# Mutating an antibody Fv against a DUF1040 family protein

The target is a DUF1040 family protein from Herbaspirillum sp. SJZ107.

Target sequence: MPTMRDPARIDEVLKLLREVWTLEPDLRLGQLIYNAARISEPGLSDVFSIEDSSLYKGLARYLEQIQVDRSLKPTNE

Starting Fv, numbered sequentially along each chain: VH: EVQLQQSGAELVRPGASVKLSCTASGFTLSNYYMHWVKQRPEQGLEWIGRIYAADGDTRYAPKFQDKATITADTSSNTAYLQLSSLTSEDTAVYYCTRTLSKSVDIMAYWGQGTTLTVSS VL: DIQMTQTTSSLSASLGDRVTISCRASQDIDISVNWYQQKPDGTVKLLIYYADFVRSGVPSRFSGSGSGTDYSLTISNLEQEDIATYFCQQNDGSSSTFGGGTKVEIK

Modelled complex:
């Protein structure tokens, strides 16, 4: 049976992408997507081939890493 | 820090209803999915359902559809689980959870649990 | 409905042992597997999400692996504080199912 991609995933991916990007607003969207793709697939040669589920997984880890990094930042120098 | 403080143990009779609470601190409840999970002593964990507190949108596991009602009060930063028509099968510990993020639906933060005992 | 099976309900191991806990899904779940630790006092913590991402703050001796229907949690060097029950969980966006749990005890 041919695999049809579920359209409901679009909103789920975009919500998470927006959440991550809101925390890293200085990144270009392409940089953000590439960074997330590399987290999920460290050997990735380009993002054209990444499945949406793998990118979503990478975005979730990216978000966690940002949150941890912010909680560990010193308050003063 | 994120914390979920659940209400105290309940001892109730069959046929009654009970409302368990889960008060959030360190975050605004309205922006997250909150889940409820049941654990009977001789059984594992069972997902009951979830709520998105901002709009009250809920989803339930089929076996809890007619048993459980999940609500949230954003002004008190509190989620609730109401269980109706109680039987001995409802004797369990009930956990509330918050997701990892506003978008990532993974049960990352857990309350301490509330013990419900249904006894004649 | 997807069922998650942990065939070993209880295991005993010595401090320092490598412990592997297995979880099998009734159908391919594409790495949508999380692992939880429940301490004897009832405290529950998320250890691993998406099969192999170790949650920040979780000791490095914990790792996850698997794909398709077969997944595992490994504790590389069992410590006293690792006495707990471990649950796998599948979440496919419409429902959530936990395995029956595997209790780890010290010999």
């Amino acid at each position: 049976m041919p695999t049809m991609r579920d359209p409901a995933r679009i909103d789920e991916v975009l919500k998470l992408l927006r959440e991550v990007w809101t925390l890293e607003p200085d990144l270009r969207l392409g940089q953000l997507i590439y960074n997330a793709a590399r987290i999920s697939e460290p050997g990735l040669s380009d993002v054209f081939s990444i499945e949406d589920s793998s990118l979503y997984k990478g975005l979730a880890r990216y978000l966690e890493q940002i949150q941890v990094d912010r909680s560990l930042k010193p308050t003063n120098e | 820090e994120v914390q979920l403080q659940q209400s105290g143990a309940e001892l109730v009779r069959p046929g009654a209803s009970v409302k368990l609470s889960c008060t959030a601190s360190g975050f605004t409840l309205s922006n997250y999915y909150m889940h409820w999970v049941k654990q009977r002593p001789e059984q594992g964990l069972e997902w009951i359902g979830r709520i998105y507190a901002a709009d009250g949108d809920t989803r339930y596991a089929p076996k809890f559809q007619d048993k459980a009602t999940i609500t949230a009060d954003t002004s008190s930063n509190t989620a609730y689980l109401q269980l109706s028509s109680l039987t001995s099968e409802d004797t369990a510990v009930y956990y509330c959870t918050r997701t990892l993020s506003k978008s990532v639906d993974i049960m990352a933060y857990w309350g301490q649990g509330t013990t419900l005992t249904v006894s004649s | 409905d997807i069922q998650m099976t942990q065939t070993t309900s209880s295991l005993s191991a010595s401090l320092g042992d490598r412990v592997t806990i297995s979880c099998r899904a009734s159908q391919d779940i594409d790495i949508s597997v999380n692992w939880y630790q429940q301490k004897p006092d009832g405290t529950v913590k998320l250890l691993i999400y998406y099969a192999d991402f170790v949650r920040s703050g979780v000791p490095s001796r914990f790792s996850g692996s698997g794909s398709g229907t077969d997944y595992s949690l490994t504790i590389s060097n069992l410590e006293q504080e690792d006495i707990a029950t471990y649950f796998c969980q599948q979440n496919d966006g419409s429902s959530s199912t936990f395995g029956g749990g595997t209790k780890v005890e010290i010999k």

All structures, and every gain or loss in binding, were computed predictions that no measurement confirmed.

## Round 1: VH S101Q and S103E

S101Q and S103E changed two CDR-H3 serines that hydrogen-bonded to target Glu19. VH Ser101 also touched target Leu63, while VH Ser103 lay against target Lys15 and Leu16 and made further hydrogen bonds with Lys15 and Tyr56.

The predicted effect was strongly negative, and the starting Fv remained the working design. The variant could not be placed reliably on the target. Longer side chains may have crowded the site, and a carboxylate at VH 103 could have repelled target Glu19.

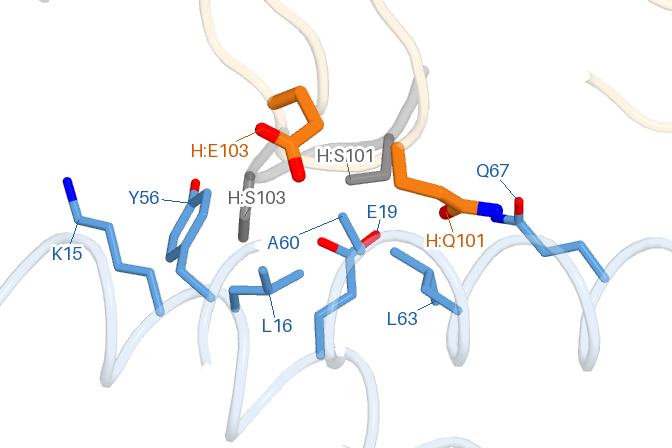
VH S101Q and S103E near target Lys15, Leu16, Glu19 and Leu63, with old side chains gray, new ones orange and target residues blue. Here and below, any dashes link polar atoms that lie close in one sampled model; the text follows the consensus of the predictions, so the two can differ.

## Round 2: VL Y50Q and D52E

In CDR-L2, Y50Q removed a ring that rested against target Tyr56, Lys57 and Ala60. D52E lengthened an aspartate that formed a salt bridge with Lys57.

The pair had a large negative predicted effect and was dropped. No dependable binding arrangement emerged. Glutamate kept the charge, so the lost aromatic surface was a plausible cause, though altered salt-bridge geometry could also have mattered.

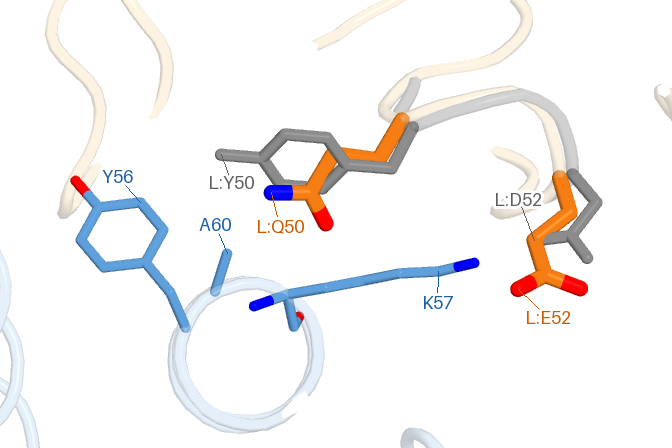
VL Y50Q and D52E beside target Tyr56, Lys57 and Ala60.

## Round 3: VH S101Y and VL Y49W

VH S101Y put a ring in place of the serine that contacted target Glu19 and Leu63. VL Y49W enlarged a framework tyrosine that hydrogen-bonded to target Arg61 and Glu64.

The predicted effect was sharply negative, so neither mutation was kept. The modelled complex was too uncertain to show contacts. Both changes added bulk and displaced a hydrogen-bonding hydroxyl, and either could have spoiled the fit.

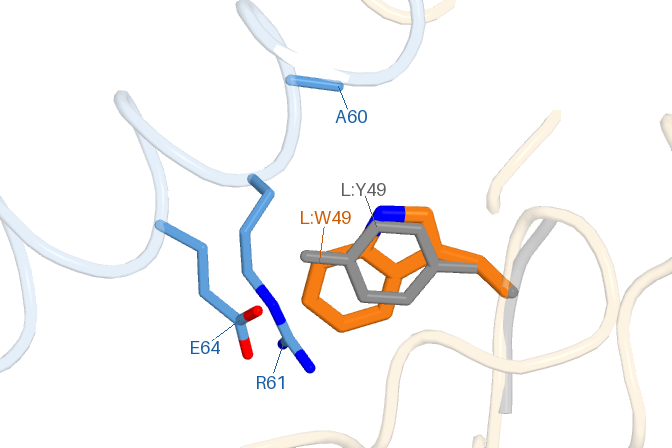
VL Y49W with target Ala60, Arg61 and Glu64.

## Round 4: VL Y50R and V54I

Y50R placed a positive charge where tyrosine had met target Tyr56, Lys57 and Ala60. V54I enlarged a CDR-L2 valine whose backbone hydrogen-bonded to target Arg61.

A strongly negative predicted effect left the working design unchanged. The variant's position on the target was unresolved. Isoleucine could in principle keep a backbone bond, so arginine beside the positively charged target Lys57 seemed the likelier problem.

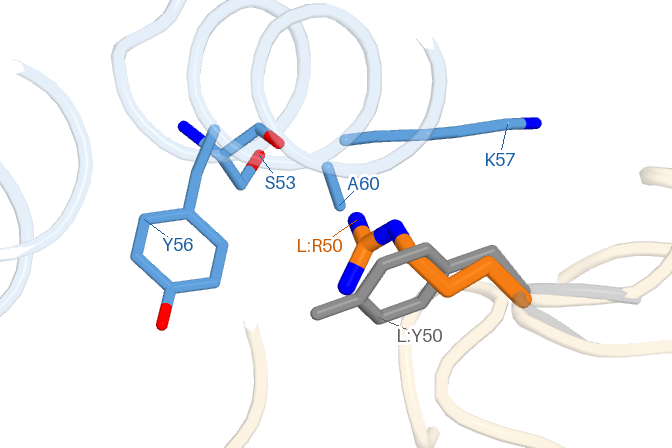
VL Y50R near target Ser53, Tyr56, Lys57 and Ala60.

## Round 5: VH L100F and VL Y50F

VH L100F replaced a CDR-H3 leucine that only grazed target Gln67. VL Y50F removed the hydroxyl from the ring lying against target Tyr56, Lys57 and Ala60.

The predicted effect was strongly positive, and this variant became the working design. VH Phe100 lay against target Glu64, and VL Phe50 kept all three of the tyrosine's partners, while VH Ser101 lost its contact with target Leu63. The new VH ring may have covered the nonpolar stem of Glu64, and VL 50 may have benefited from having no hydroxyl to bury. Their contributions could not be separated.

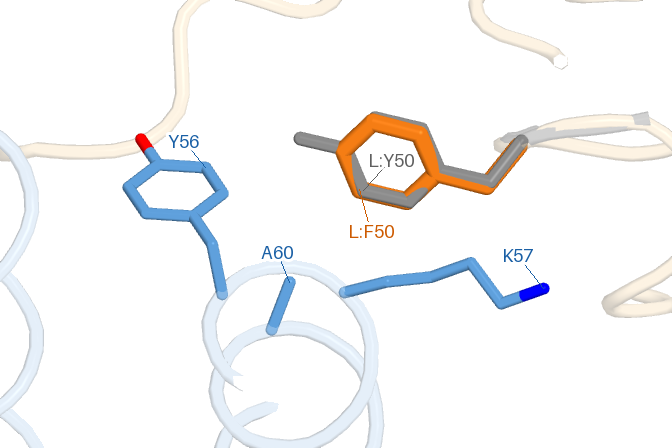
VL Y50F with target Tyr56, Lys57 and Ala60.

## Round 6: VH D55E and VL I31G

VH D55E lengthened a CDR-H2 aspartate that had no consistent target contact. VL I31G removed a CDR-L1 side chain that leaned on target Lys57.

This combination was rejected, its predicted effect being strongly negative. It gave no trustworthy model of the complex. Losing the contact with Lys57, with nothing added nearby, may have mattered, but the cause was unclear.

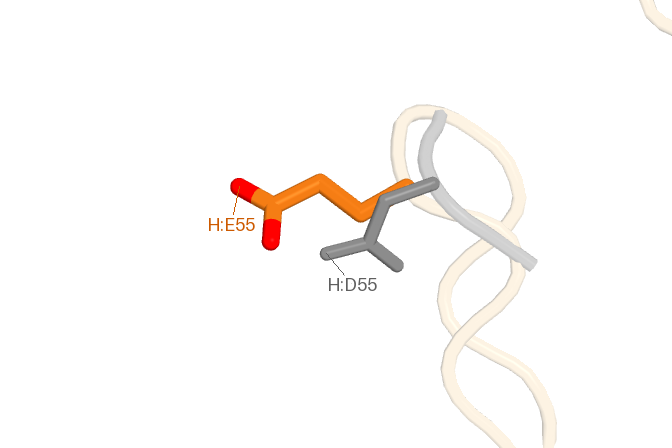
VH D55E, with no target residue close enough to be drawn.

## Round 7: VH A53P and VL F50Y

VH A53P put proline at a CDR-H2 position that made no lasting contact. VL F50Y restored the hydroxyl on the ring facing target Tyr56, Lys57 and Ala60.

The predicted effect was large and negative, and the round 5 design stood. No reliable placement was found. Proline may have distorted its loop, or the reversion may have undone part of the earlier gain.

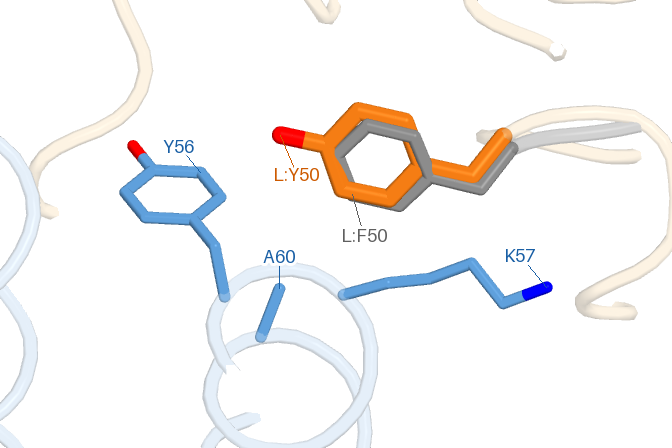
VL F50Y beside target Tyr56, Lys57 and Ala60.

## Round 8: VL F50Y and F53Y

F50Y and F53Y added hydroxyls to two CDR-L2 rings. VL Phe50 touched target Tyr56, Lys57 and Ala60, and VL Phe53 lay along target Lys57 and Arg61.

Together they had a strongly negative predicted effect and were discarded. The binding geometry became uncertain. These rings probably covered the hydrocarbon portions of the basic side chains, where a hydroxyl without a partner could have been costly.

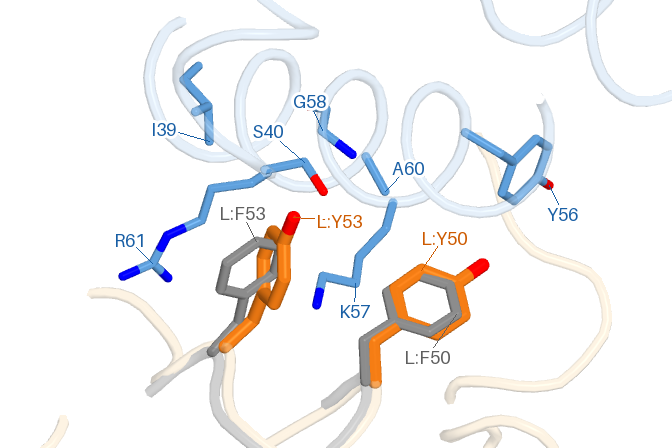
VL F50Y and F53Y among target Ser40, Tyr56, Lys57, Ala60 and Arg61.

## Round 9: VH S103T and VL F50Y

VH S103T added a methyl group to the serine nestled among target Lys15, Leu16, Glu19 and Tyr56. VL F50Y again changed the ring against target Tyr56, Lys57 and Ala60.

The working design was retained, as the predicted effect was strongly negative. No credible complex was obtained, perhaps because VH 103 had no room for branching. F50Y was common to rounds 7 to 9, which cast suspicion on it. However, it was never tested alone, and the starting Fv had accommodated tyrosine there.

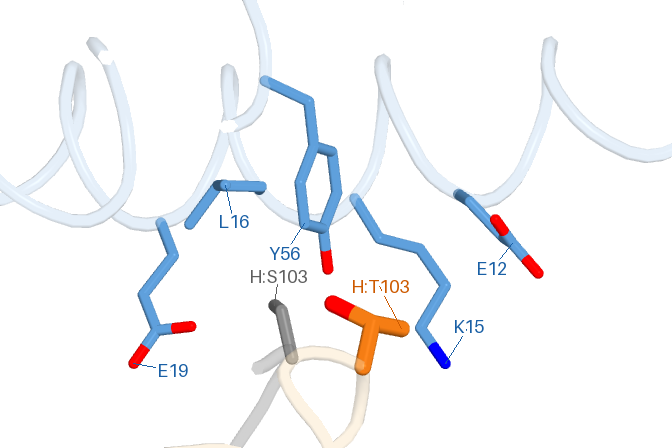
VH S103T with target Lys15, Leu16, Glu19 and Tyr56.

## Round 10: VH K102L and VL I31N

VH K102L replaced a CDR-H3 lysine that lay against target Glu19 and bonded to it through the backbone. VL I31N made the residue touching target Lys57 polar.

The predicted effect proved heavily negative, and both mutations were set aside. Contacts could not be assigned with confidence. Removing a positive charge near target Glu19 may have hurt, although no salt bridge had been seen there and the VL change could have contributed.

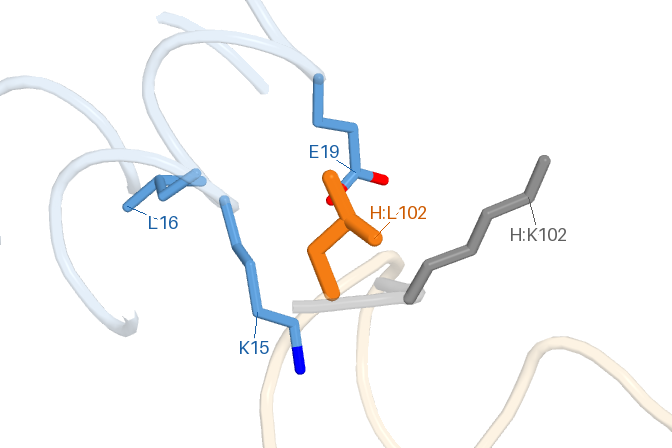
VH K102L near target Lys15, Leu16 and Glu19.

## Round 11: VL I31G and S32D

I31G removed the side chain resting on target Lys57. Next to it in CDR-L1, S32D put an acid in place of a serine with no consistent target contact.

The predicted effect was positive, and both mutations entered the working design. VL Gly31 and Asp32 each only brushed target Lys57, so direct contacts did not explain the gain. Aspartate may have attracted the lysine at a distance, with glycine letting the loop adjust. The contrast with round 6 suggested that the effect of I31G depended on its partner mutation.

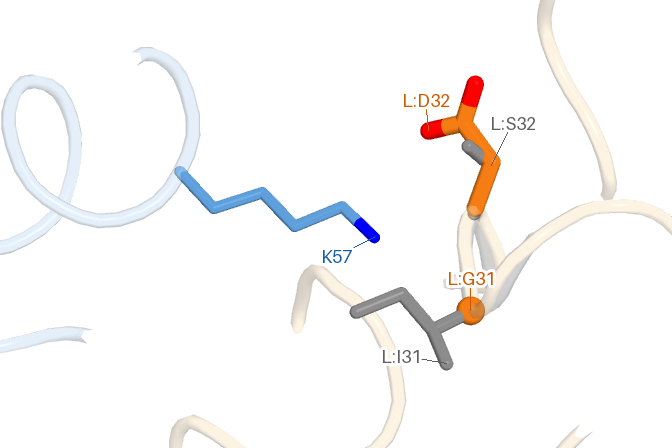
VL I31G and S32D beside target Lys57.

## Round 12: VH D55E and T99S

D55E lengthened the CDR-H2 aspartate, and T99S removed a methyl group in CDR-H3. Neither original residue had a persistent target contact.

With a positive predicted effect, the pair was carried forward. VH Glu55 made marginal contact with target Lys15, VH Ser99 made no regular contact, and the unchanged VH Tyr52 gained a hydrogen bond to Lys15. The longer acid may have helped position the lysine, or the serine may have eased its own loop. Both round 6 mutations were now present, so neither was harmful in every setting.

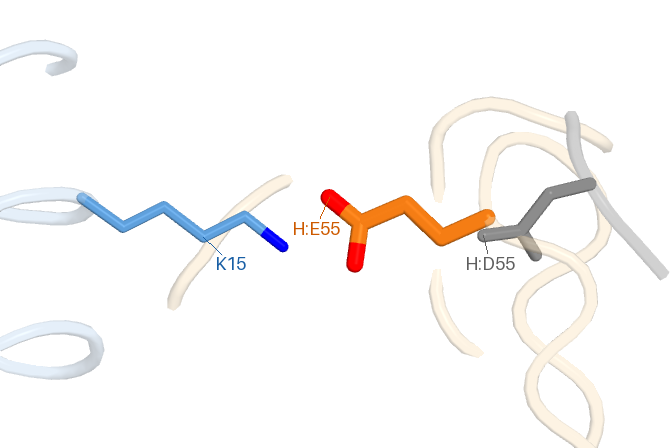
VH D55E with target Lys15.

## Round 13: VL V54Y and R55S

V54Y enlarged the CDR-L2 valine whose backbone bonded to target Arg61. R55S shortened an arginine that lightly touched target Arg61 and Glu64.

The predicted effect was strongly negative, and the round 12 design stayed in place. The Fv shifted on the target, and neither new residue held a contact. The original side chains may have supported the loop shape needed for the backbone bond.

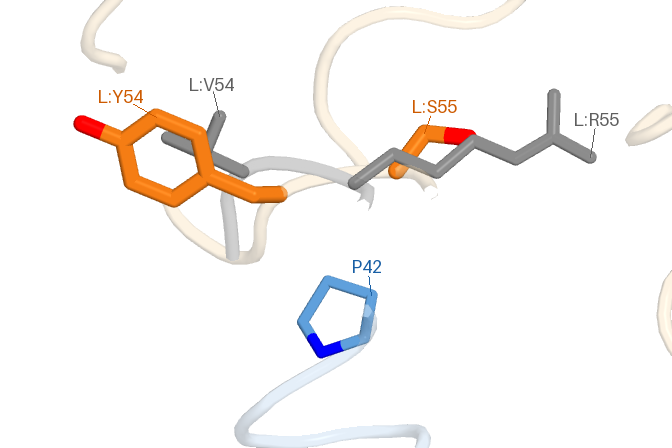
VL V54Y and R55S with target Pro42.

## Round 14: VL D30Y and S56M

D30Y replaced a CDR-L1 aspartate that hydrogen-bonded to target Ser53 and, through a backbone bond, to Lys57. S56M replaced a CDR-L2 serine that touched target Glu64 and made a backbone bond with it.

A large negative predicted effect ruled the pair out. The model settled on no clear orientation. Both mutations put bulky, more hydrophobic groups at polar contacts, and D30Y also removed a negative charge near target Lys57, so either could have been responsible.

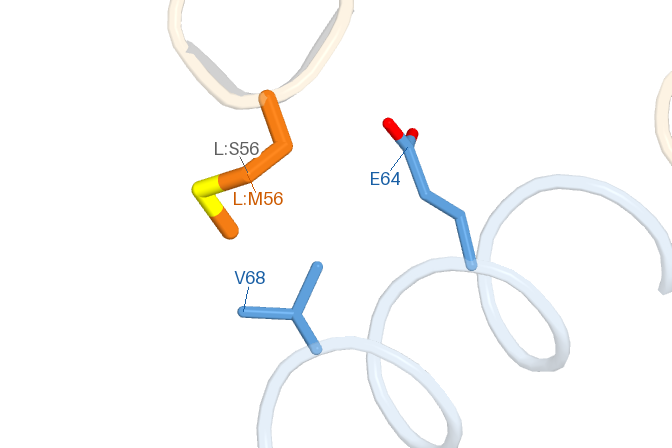
VL S56M near target Glu64 and Val68.

## Round 15: VH V104K and VL V54W

VH V104K introduced a charge where a CDR-H3 valine sat against target Leu16 and Ala60. VL V54W enlarged the residue whose backbone bonded to target Arg61.

Here the predicted effect was strongly negative, and neither change was adopted. The complex could not be modelled with confidence. Lysine was probably a poor match for the hydrophobic patch, and tryptophan may have disturbed CDR-L2.

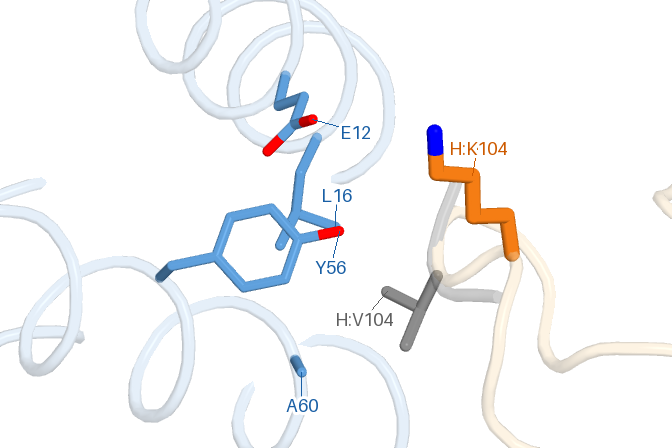
VH V104K with target Glu12, Leu16, Tyr56 and Ala60.

## Round 16: VH Y52E and K102I

Y52E removed the CDR-H2 ring that lay against target Lys15 and hydrogen-bonded to it. K102I replaced the lysine with a backbone bond to target Glu19.

The predicted effect was steeply negative, leaving the working design as it was. No convincing arrangement resulted. Glutamate's charge may not have made up for the lost ring, and, as in round 10, a hydrophobic residue at VH 102 may have suited the acidic Glu19 poorly.

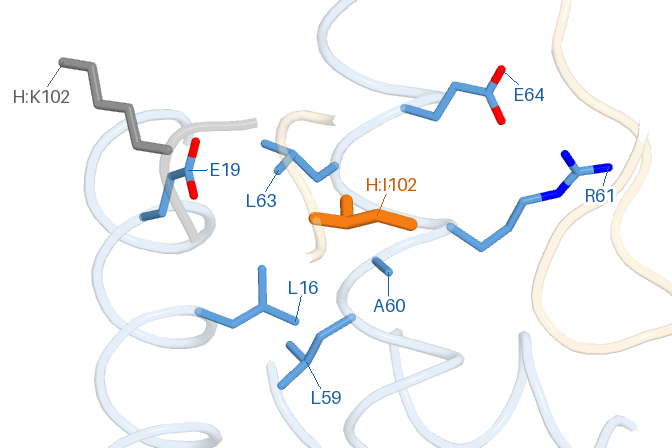
VH K102I with target Leu16, Glu19, Leu63 and Glu64.

## The final design

The round 12 design was the best overall, with a confidently modelled interface and a strongly positive predicted effect relative to the start. It carried VH D55E, T99S and L100F and VL I31G, S32D and Y50F.

Final sequences: VH: EVQLQQSGAELVRPGASVKLSCTASGFTLSNYYMHWVKQRPEQGLEWIGRIYAAEGDTRYAPKFQDKATITADTSSNTAYLQLSSLTSEDTAVYYCTRSFSKSVDIMAYWGQGTTLTVSS VL: DIQMTQTTSSLSASLGDRVTISCRASQDIDGDVNWYQQKPDGTVKLLIYFADFVRSGVPSRFSGSGSGTDYSLTISNLEQEDIATYFCQQNDGSSSTFGGGTKVEIK

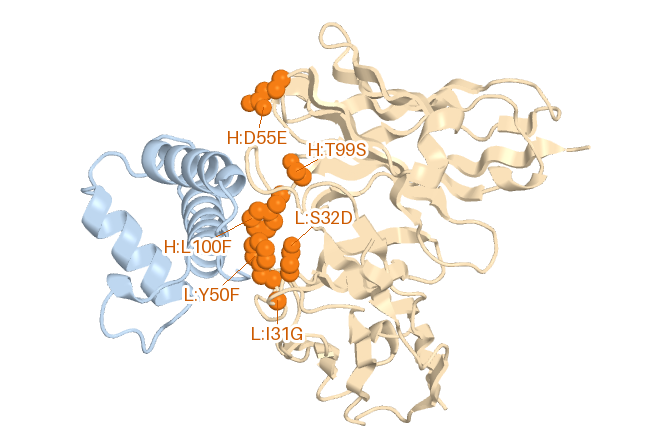
The final complex, with the target pale blue, the Fv pale orange and side chains that differ from the start as orange spheres.

## What the predictions favored for this target

VH gripped the helical stretch around target Lys15, Leu16 and Glu19. The predictions favored small serines at VH 101 and 103 for hydrogen bonds to Glu19, with lysine retained at VH 102. VH Tyr33 and Tyr52 hydrogen-bonded to target Lys15, and the compact, hydrophobic VH Val104 covered target Leu16 and Ala60.

Along the target helix from Ser53 to Glu64, they favored aromatic rings: VL Phe50 against Tyr56 and Lys57, VL Phe53 against Lys57 and Arg61, and VH Phe100 against Glu64. VL Tyr49 supplied hydrogen bonds to target Arg61 and Glu64, supported by backbone bonds from VL Val54 and Ser56, while VL Asp30 bonded to target Ser53. Acids at VL 32 and VH 55, near the target lysines, accompanied the later predicted gains.

The predictions argued against enlarging VH 101, VH 103 or VL 54, placing a charge at VH 104, making VH 102 hydrophobic, or giving up phenylalanine at VL 50. Every mutation was tested in a pair, so these preferences remained inferences.